The surface this nanobody covers on its target, a bacterial DUF427 domain-containing protein, consists of an exposed strand edge, the loops around it and a helical patch near the N-terminus. Binding effects described here, like the structures behind them, come from computation and have not been measured.

Target sequence: MAKIPSWIRPARENWTYHGQTRPPFAVPPEAGQESVWDYPRPPRIESDSREVVVSRNGIEIARTNRALRVLETASPPTYYLPPLDVRVDYLAEASGDSICEWKGLARYWSVALPDQRLLQNAAWSYEDPFEGCEQIAGYFSFYASLLECYVDGTRVKPQPGTIYGGWVTHEVVGPFKGESGSENW

Starting nanobody: QVQLVESGGGSVQAGGSLRLSCAASGSTISTYTMAWFRQAPGKGREGVAVIDKYPLYADAVKGRFTISQDNAKNTLYLQMNSLKPEDTAMYYCAALNRGGSSILSLIPDFYDYWGQGTQVTVSS

Predicted complex (target, then binder):
């Protein structure tokens, strides 16, 4: 695990919402649903045994029943897939990088399939995550805006905002970070 | 909405230095994630450096380039040292309307506002 740099601490402490109290604009969940506004900060990581599939135009990139869900206030869950369940031969290291105050430095991957257009920066991983996120080290996550992503056979919808990679399923209600006006969430 | 104007480009021999400036107007840069991108002829736009409360650099420029900003002057800078012919490109200032330091990214598709660019040419 990587050390948390001292300049990261203010970013971690600068959030209004931490999941302890649902704000009044949050959609109330029905039976079998969860509010993303109940998710914590710092994020929680939990196992998900449902079948997760990632594909593009009929080609399977990943299939697992051992995904991890990362749950952070205001965001739909991000799904992290173990590398042994991913066709890593379809992934090419991309030049783009991002850093998350909770997870650390992200490496980006493009999806390169035979006879198809390259999907730049369609996936990411944290090779050396910050303390607290060790469980996702080397796991891959995928943008549902660029790839066909399924949980339990149902196609997910992408989280709003191009930088965010959460997956919206029927079981989660928002509003979601990435929507218009959500810069403080 | 922020408007961005780059300056400071030019021609220099390999090993030389240049300092780029990006003057911002219409909004305060302290409320944005600010970045430099570059584009060589026939190539895609690639990330060079990004800064909010701390910087992130592309591997190709680490140790040679320094990103900084002066909030009082509403200006972003890129100090480029030990320039190589491979650094020849149009350099763009970009802003992502994202308060705080939640995510820093060198991926151009995330950025909302762009300058018109300034040319840097490094001769061998």
């Amino acid at each position: 695990m990587a050390k948390i740099p001292s300049w990261i601490r203010p970013a971690r402490e600068n959030w209004t919402y931490h999941g302890q109290t649902r704000p009044p604009f949050a959609v109330p969940p029905e039976a079998g649903q969860e509010s993303v506004w109940d998710y914590p900060r710092p994020p929680r990581i939990e196992s998900d045994s449902r079948e997760v599939v990632v594909s593009r135009n009929g080609i399977e990139i990943a299939r697992t029943n051992r995904a991890l869900r990362v749950l952070e206030t205001a965001s739909p869950p991000t799904y992290y897939l173990p590398p042994l369940d991913v066709r890593v031969d379809y992934l090419a290291e991309a030049s783009g990088d991002s850093i998350c105050e909770w997870k650390g430095l992200a490496r980006y991957w493009s999806v390169a399939l035979p006879d198809q257009r390259l999907l730049q920066n369609a996936a990411w991983s944290y090779e050396d995550p910050f303390e607290g996120c060790e469980q996702i080290a080397g796991y891959f996550s995928f943008y549902a805006s660029l790839l066909e992503c399924y949980v339990d056979g149902t196609r997910v919808k992408p989280q709003p905002g191009t930088i965010y990679g959460g997956w919206v399923t029927h079981e989660v209600v928002g509003p979601f970070k990435g929507e218009s006006g959500s810069e403080n969430w | 909405q922020v408007q961005l104007v780059e300056s400071g480009g030019g021609s220099v021999q390999a090993g030389g230095s240049l300092r780029l400036s990006c003057a911002a107007s219409g909004s305060t840069i302290s409320t944005y994630t600010m970045a430099w991108f570059r584009q060589a002829p026939g190539k895609g736009r690639e990330g060079v450096a990004v800064i909010d409360k701390y910087p992130l650099y592309a591997d190709a420029v680490k140790g040679r380039f320094t990103i900084s900003q002066d909030n009082a002057k509403n200006t972003l800078y890129l100090q480029m040292n030990s320039l190589k012919p491979e650094d020849t490109a149009m350099y763009y200032c970009a802003a992502l309307n994202r308060g705080g330091s939640s995510i820093l990214s060198l991926i151009p598709d995330f950025y909302d506002y762009w300058g018109q660019g300034t040319q840097v040419t490094v001769s061998s």

Numbering is sequential along each chain. Edited residues always belong to the binder, and each variant is built on and compared with the template, the best design so far.

The first variant changes Phe110 to Ser in CDR3, removing a ring that rests against target Tyr143, Thr162 and Ile163. Predicted affinity falls sharply, and the edit is dropped. No reliable binding pose emerges, perhaps because serine is too small to fill this site.

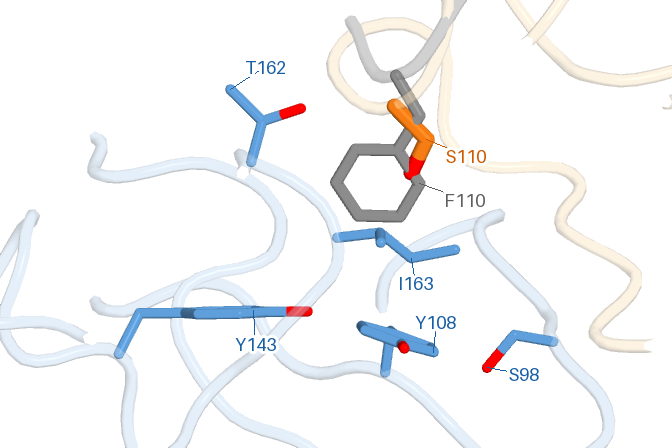
Phe110 to Ser near target Tyr143, Thr162 and Ile163, with the old side chain gray, the new one orange and target residues blue. Only one of the repeated predictions is pictured each time, with dashes for its possible hydrogen bonds; the discussion ignores those that don't recur across predictions.

Two CDR3 edits come next, Ser101 to Thr and Leu106 to Tyr. The serine grazes target Glu101, and the leucine's backbone hydrogen-bonds to that of target Asp97. The pair is predicted to be severely damaging and is discarded. The complex cannot be modelled with confidence, and either larger side chain could be responsible.

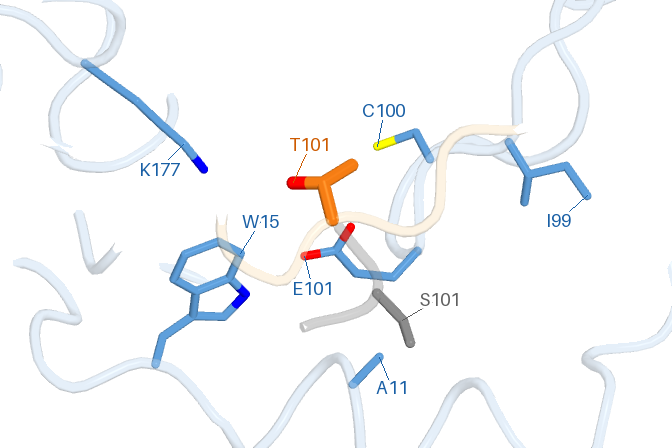
Ser101 to Thr near target Trp15, Glu101 and Lys177.

Ser105 to Thr, at a CDR3 residue hydrogen-bonded to target Ser98, is combined with Phe110 to His, at the ring beside target Tyr143, Thr162 and Ile163. Predicted affinity rises, and both edits enter the template. In a shifted pose, Thr105 touches Ser98 without the hydrogen bond, while His110 stays against Ile163 and hydrogen-bonds to Tyr143 and the Thr162 backbone. A polar ring plausibly suits this partly polar site, though neither edit can be credited alone.

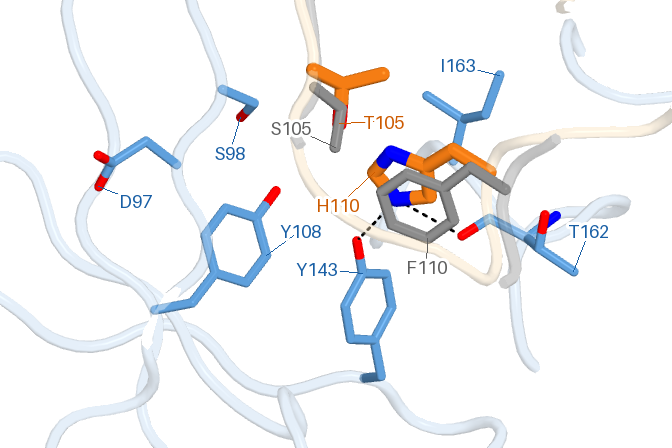
Phe110 to His and Ser105 to Thr, with target Ser98, Tyr143, Thr162 and Ile163.

Leu96, a CDR3 residue lying against target Ile163, becomes Asp. A large loss of affinity is predicted, so leucine stays. The aspartate hardly reaches Ile163, the pose moves, and hydrogen bonds to target Thr162 and Asn184 disappear. A charge is probably costly beside this hydrophobic side chain.

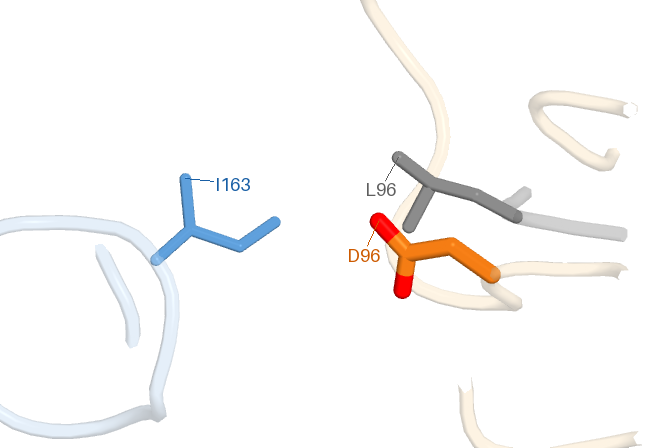
Leu96 to Asp beside target Ile163.

In CDR2, Tyr54 to Gln replaces a ring that touches target Trp7. The edit is predicted to be tolerated but is not adopted. Glutamine keeps the contact, suggesting that it does not require an aromatic residue.

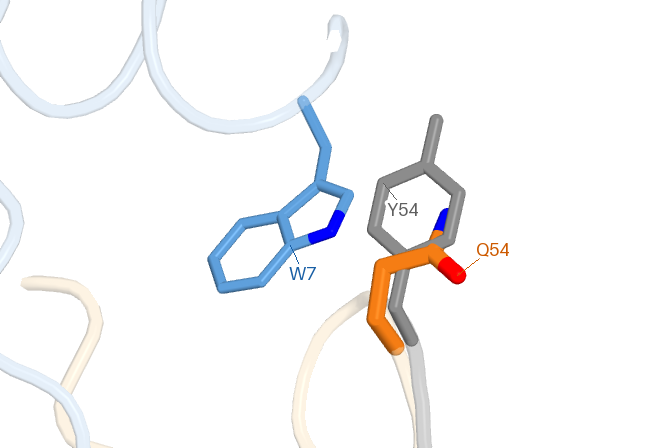
Tyr54 to Gln beside target Trp7.

Also in CDR2, Leu56 to Phe enlarges a side chain that meets target Ile99. This is predicted to be advantageous and is carried forward. The ring spreads across target Asp97, Ser98, Ile99 and Leu105, and the pose adjusts, bringing binder Arg98 to target Gly178. Broader coverage of the strand likely explains the gain.

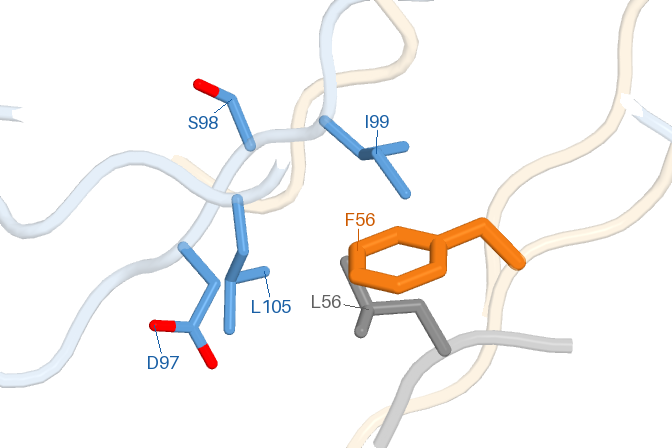
Leu56 to Phe, with target Asp97, Ser98, Ile99 and Leu105.

Phe56 to Pro removes that ring from the strand, while Gly100 to Asp alters a CDR3 residue that skims target Trp15, Lys177 and Glu183. Predicted affinity falls steeply, and neither edit is kept. No dependable pose is found. Lost strand coverage, a stiffened CDR2 or a charge near Glu183 could each contribute.

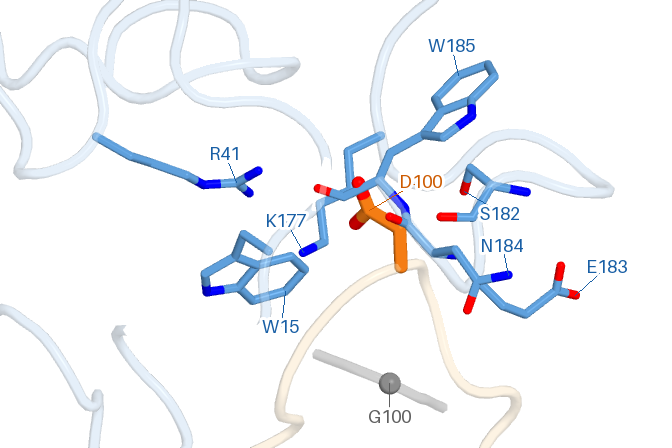
Gly100 to Asp, with the variant laid onto the earlier pose, near target Trp15, Lys177 and Glu183.

The next variant pairs Leu96 to Val with Ile107 to Thr in CDR3. The leucine now only brushes target Ile163, and the isoleucine contacts target Gly96, Asp97, Tyr108 and Asn121. Predicted affinity holds steady, and the template is unchanged. Valine settles against Ile163, while threonine loses Tyr108 but hydrogen-bonds to the Asp97 backbone. Gains and losses may simply cancel.

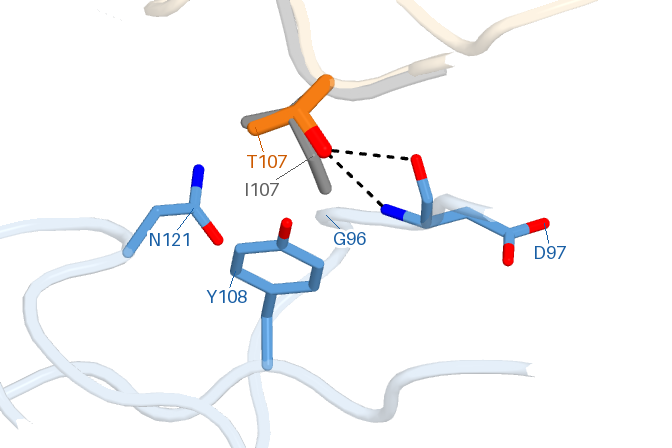
Ile107 to Thr, with target Gly96, Asp97, Tyr108 and Asn121.

Thr105, which in the current pose rests on target Ile163, is changed to Leu. The edit is predicted to be strongly damaging and is set aside. Leucine lies against target Ser98 instead, binder Ile103 loses Ile163, and binder Ser102 loses its backbone hydrogen bond to target Glu101. The bulkier side chain seems to unseat this stretch of CDR3.

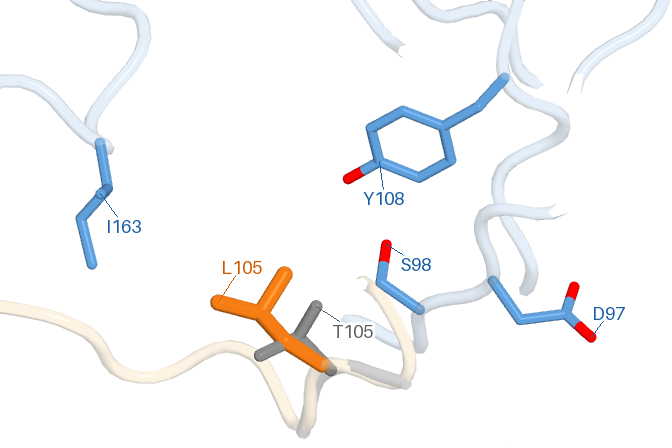
Thr105 to Leu, with target Ser98 and Ile163.

Arg98 to Pro replaces a CDR3 residue that touches target Gly178 and hydrogen-bonds to its backbone. Predicted affinity rises, and proline joins the template. It nestles against Gly178 and Glu183 of the target, while the backbone of binder Gly100 gains a hydrogen bond to target Lys177. Proline may hold the loop in a shape that fits, outweighing the lost arginine bond.

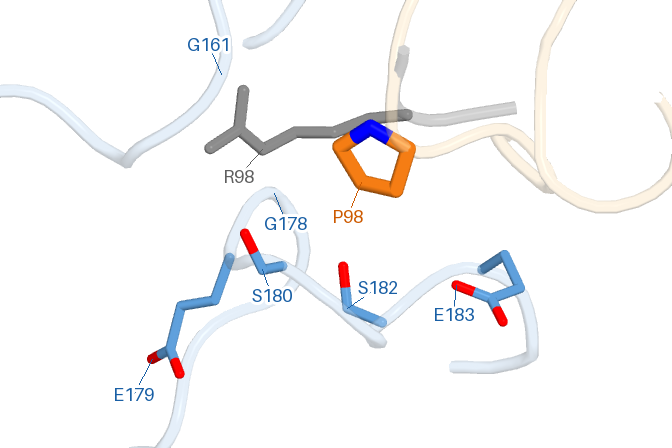
Arg98 to Pro, with target Gly178 and Glu183.

Asp109 to Glu lengthens a CDR3 side chain in slight contact with target Gln120 and Asn121. The edit is predicted to be neutral, and aspartate remains. Glutamate forms a hydrogen bond to Asn121, which may be worth little if water serves equally well as a partner.

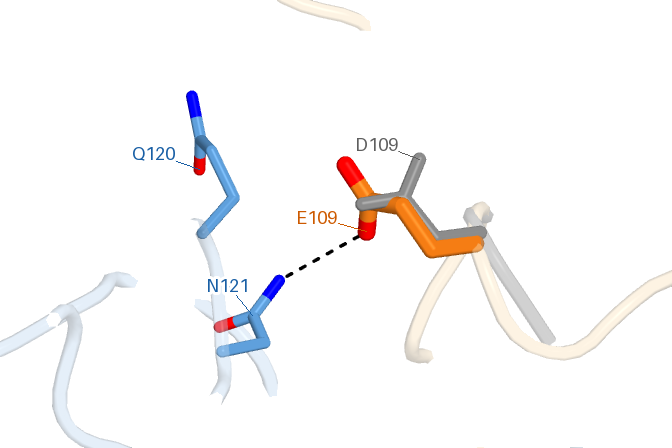
Asp109 to Glu near target Gln120 and Asn121.

Tyr54 to Phe removes the hydroxyl from a ring now touching target Trp7, Ile8, Ala11 and Glu101. With predicted affinity essentially level, the template keeps tyrosine. Phenylalanine preserves these contacts and adds target Ile99, so the hydroxyl appears dispensable.

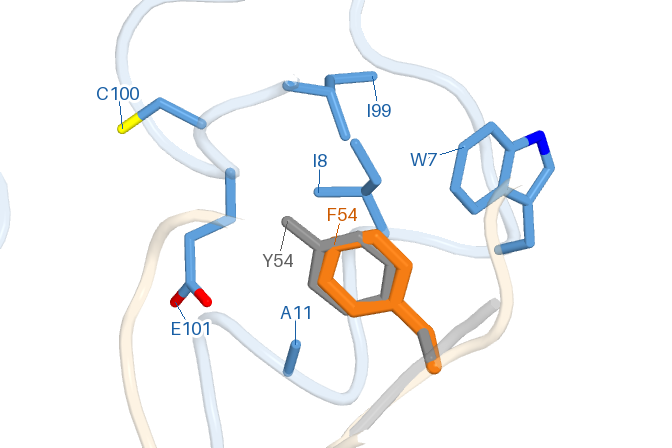
Tyr54 to Phe, with target Trp7, Ile8, Ala11, Ile99 and Glu101.

Leu104, whose backbone pairs with that of target Ile99, is changed to Phe in CDR3. Predicted affinity falls, and the edit is left behind. The backbone bond survives and the ring reaches target Trp7 and Ile99, although binder His110 loses some contact with target Thr162. These contacts do not clearly explain the decline.

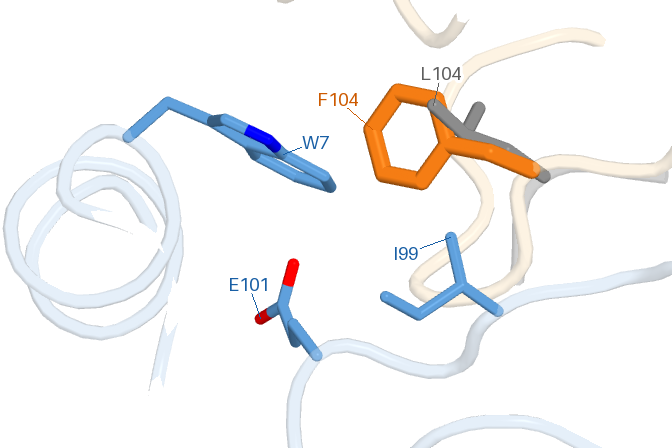
Leu104 to Phe, with target Trp7 and Ile99.

Ser101 to Glu places a charge on a residue now hydrogen-bonded to target Tyr164. This is predicted to be damaging, so serine is retained. Glutamate keeps that bond and forms a salt bridge with target Lys177, but binder Gly100 loses its bond to the lysine and binder Pro98 leaves target Gly178. The salt bridge may come at the expense of the loop's fit.

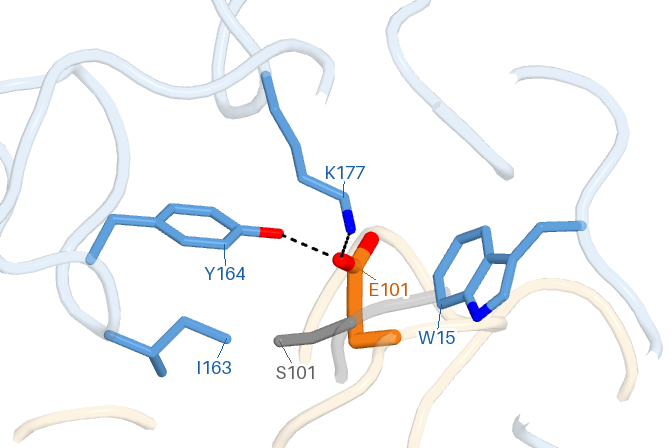
Binder Ser101 to Glu, with target Tyr164 and Lys177.

Phe56 to Thr shrinks the residue spanning target Asp97 to Ile99 and Leu105, and Gly99 to His adds bulk where CDR3 passes lightly by target Lys177 and Glu183. Predicted affinity falls far, and both are dropped. In an altered pose, Thr56 scarcely meets Ile99, His99 touches target Ile163, and binder Pro98 loses target Gly178 and Glu183. Either the uncovered strand or the displaced loop could account for this.

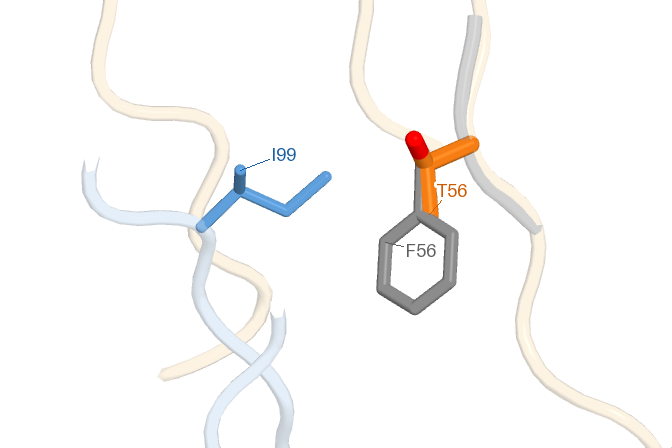
Phe56 to Thr beside target Ile99, with the old binder laid onto the new pose.

Ile107 to Gly deletes a side chain lying among target Gly96, Tyr108 and Asn121. The deletion is predicted to be damaging and is not taken up. Glycine makes only a faint contact with target Asp97, probably leaving the patch unfilled and the loop looser.

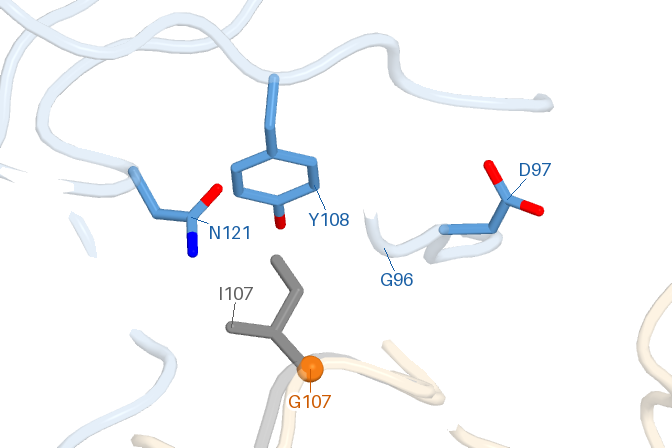
Ile107 to Gly, with target Gly96, Asp97, Tyr108 and Asn121.

Gly99 to Tyr, near target Lys177 and Glu183, is joined by Ile103 to Thr, at a CDR3 residue contacting target Cys100 and Ile163. Predicted affinity falls heavily, and the template stands. Tyr99 takes up target Gly178 and Glu179 as binder Pro98 loses its contacts, and Thr103 keeps Ile163 but not Cys100. Crowding at position 99 and reduced hydrophobic contact at 103 are both plausible causes.

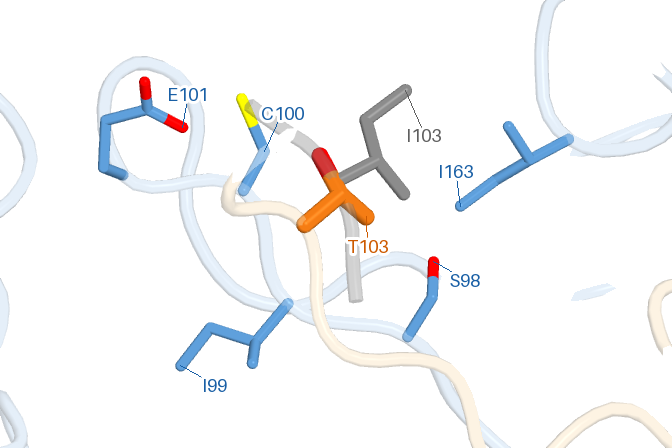
Ile103 to Thr, with target Cys100 and Ile163.

The best design overall carries Leu56 to Phe, Arg98 to Pro, Ser105 to Thr and Phe110 to His. Its interface is modelled with confidence, and its predicted affinity is far above that of the starting nanobody.

Final nanobody: QVQLVESGGGSVQAGGSLRLSCAASGSTISTYTMAWFRQAPGKGREGVAVIDKYPFYADAVKGRFTISQDNAKNTLYLQMNSLKPEDTAMYYCAALNPGGSSILTLIPDHYDYWGQGTQVTVSS

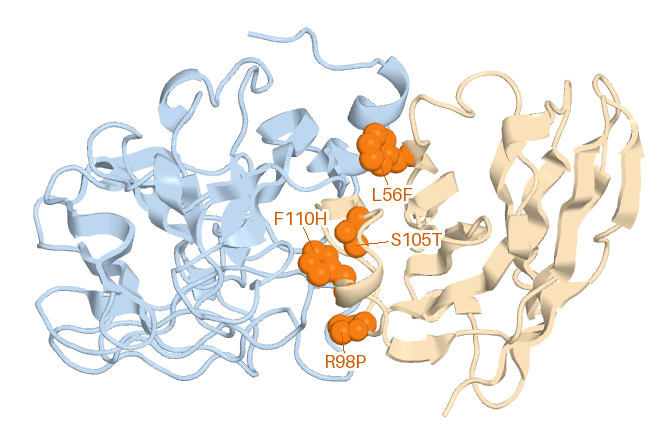
The final complex, with the target pale blue, the binder pale orange and side chains that differ from the start as orange spheres.

For this target, the predictions favor a CDR3 that runs along the exposed strand, with the backbones of binder Ser102, Leu104 and Leu106 hydrogen-bonded to target Glu101, Ile99 and Asp97. A broad hydrophobic ring at binder position 56 covers the same strand. Around target Ile163, the favored arrangement has aliphatic residues at binder positions 96 and 103, a compact threonine at 105, and a ring at 110, where histidine can also hydrogen-bond to target Tyr143. Proline at binder position 98 suits the loop around target Gly178, and position 107 appears to need a side chain, such as isoleucine or threonine. Positions 54 and 109 accept the substitutions tried.

The predictions argue against acidic residues at binder positions 96 and 101, added bulk at 104 and 105, and very small residues at 107 and 110. Glycine looks safest at 99 and 100, although these were edited only alongside other positions. An extra contact or salt bridge does not by itself raise predicted affinity, and seems useful only when the rest of CDR3 stays seated.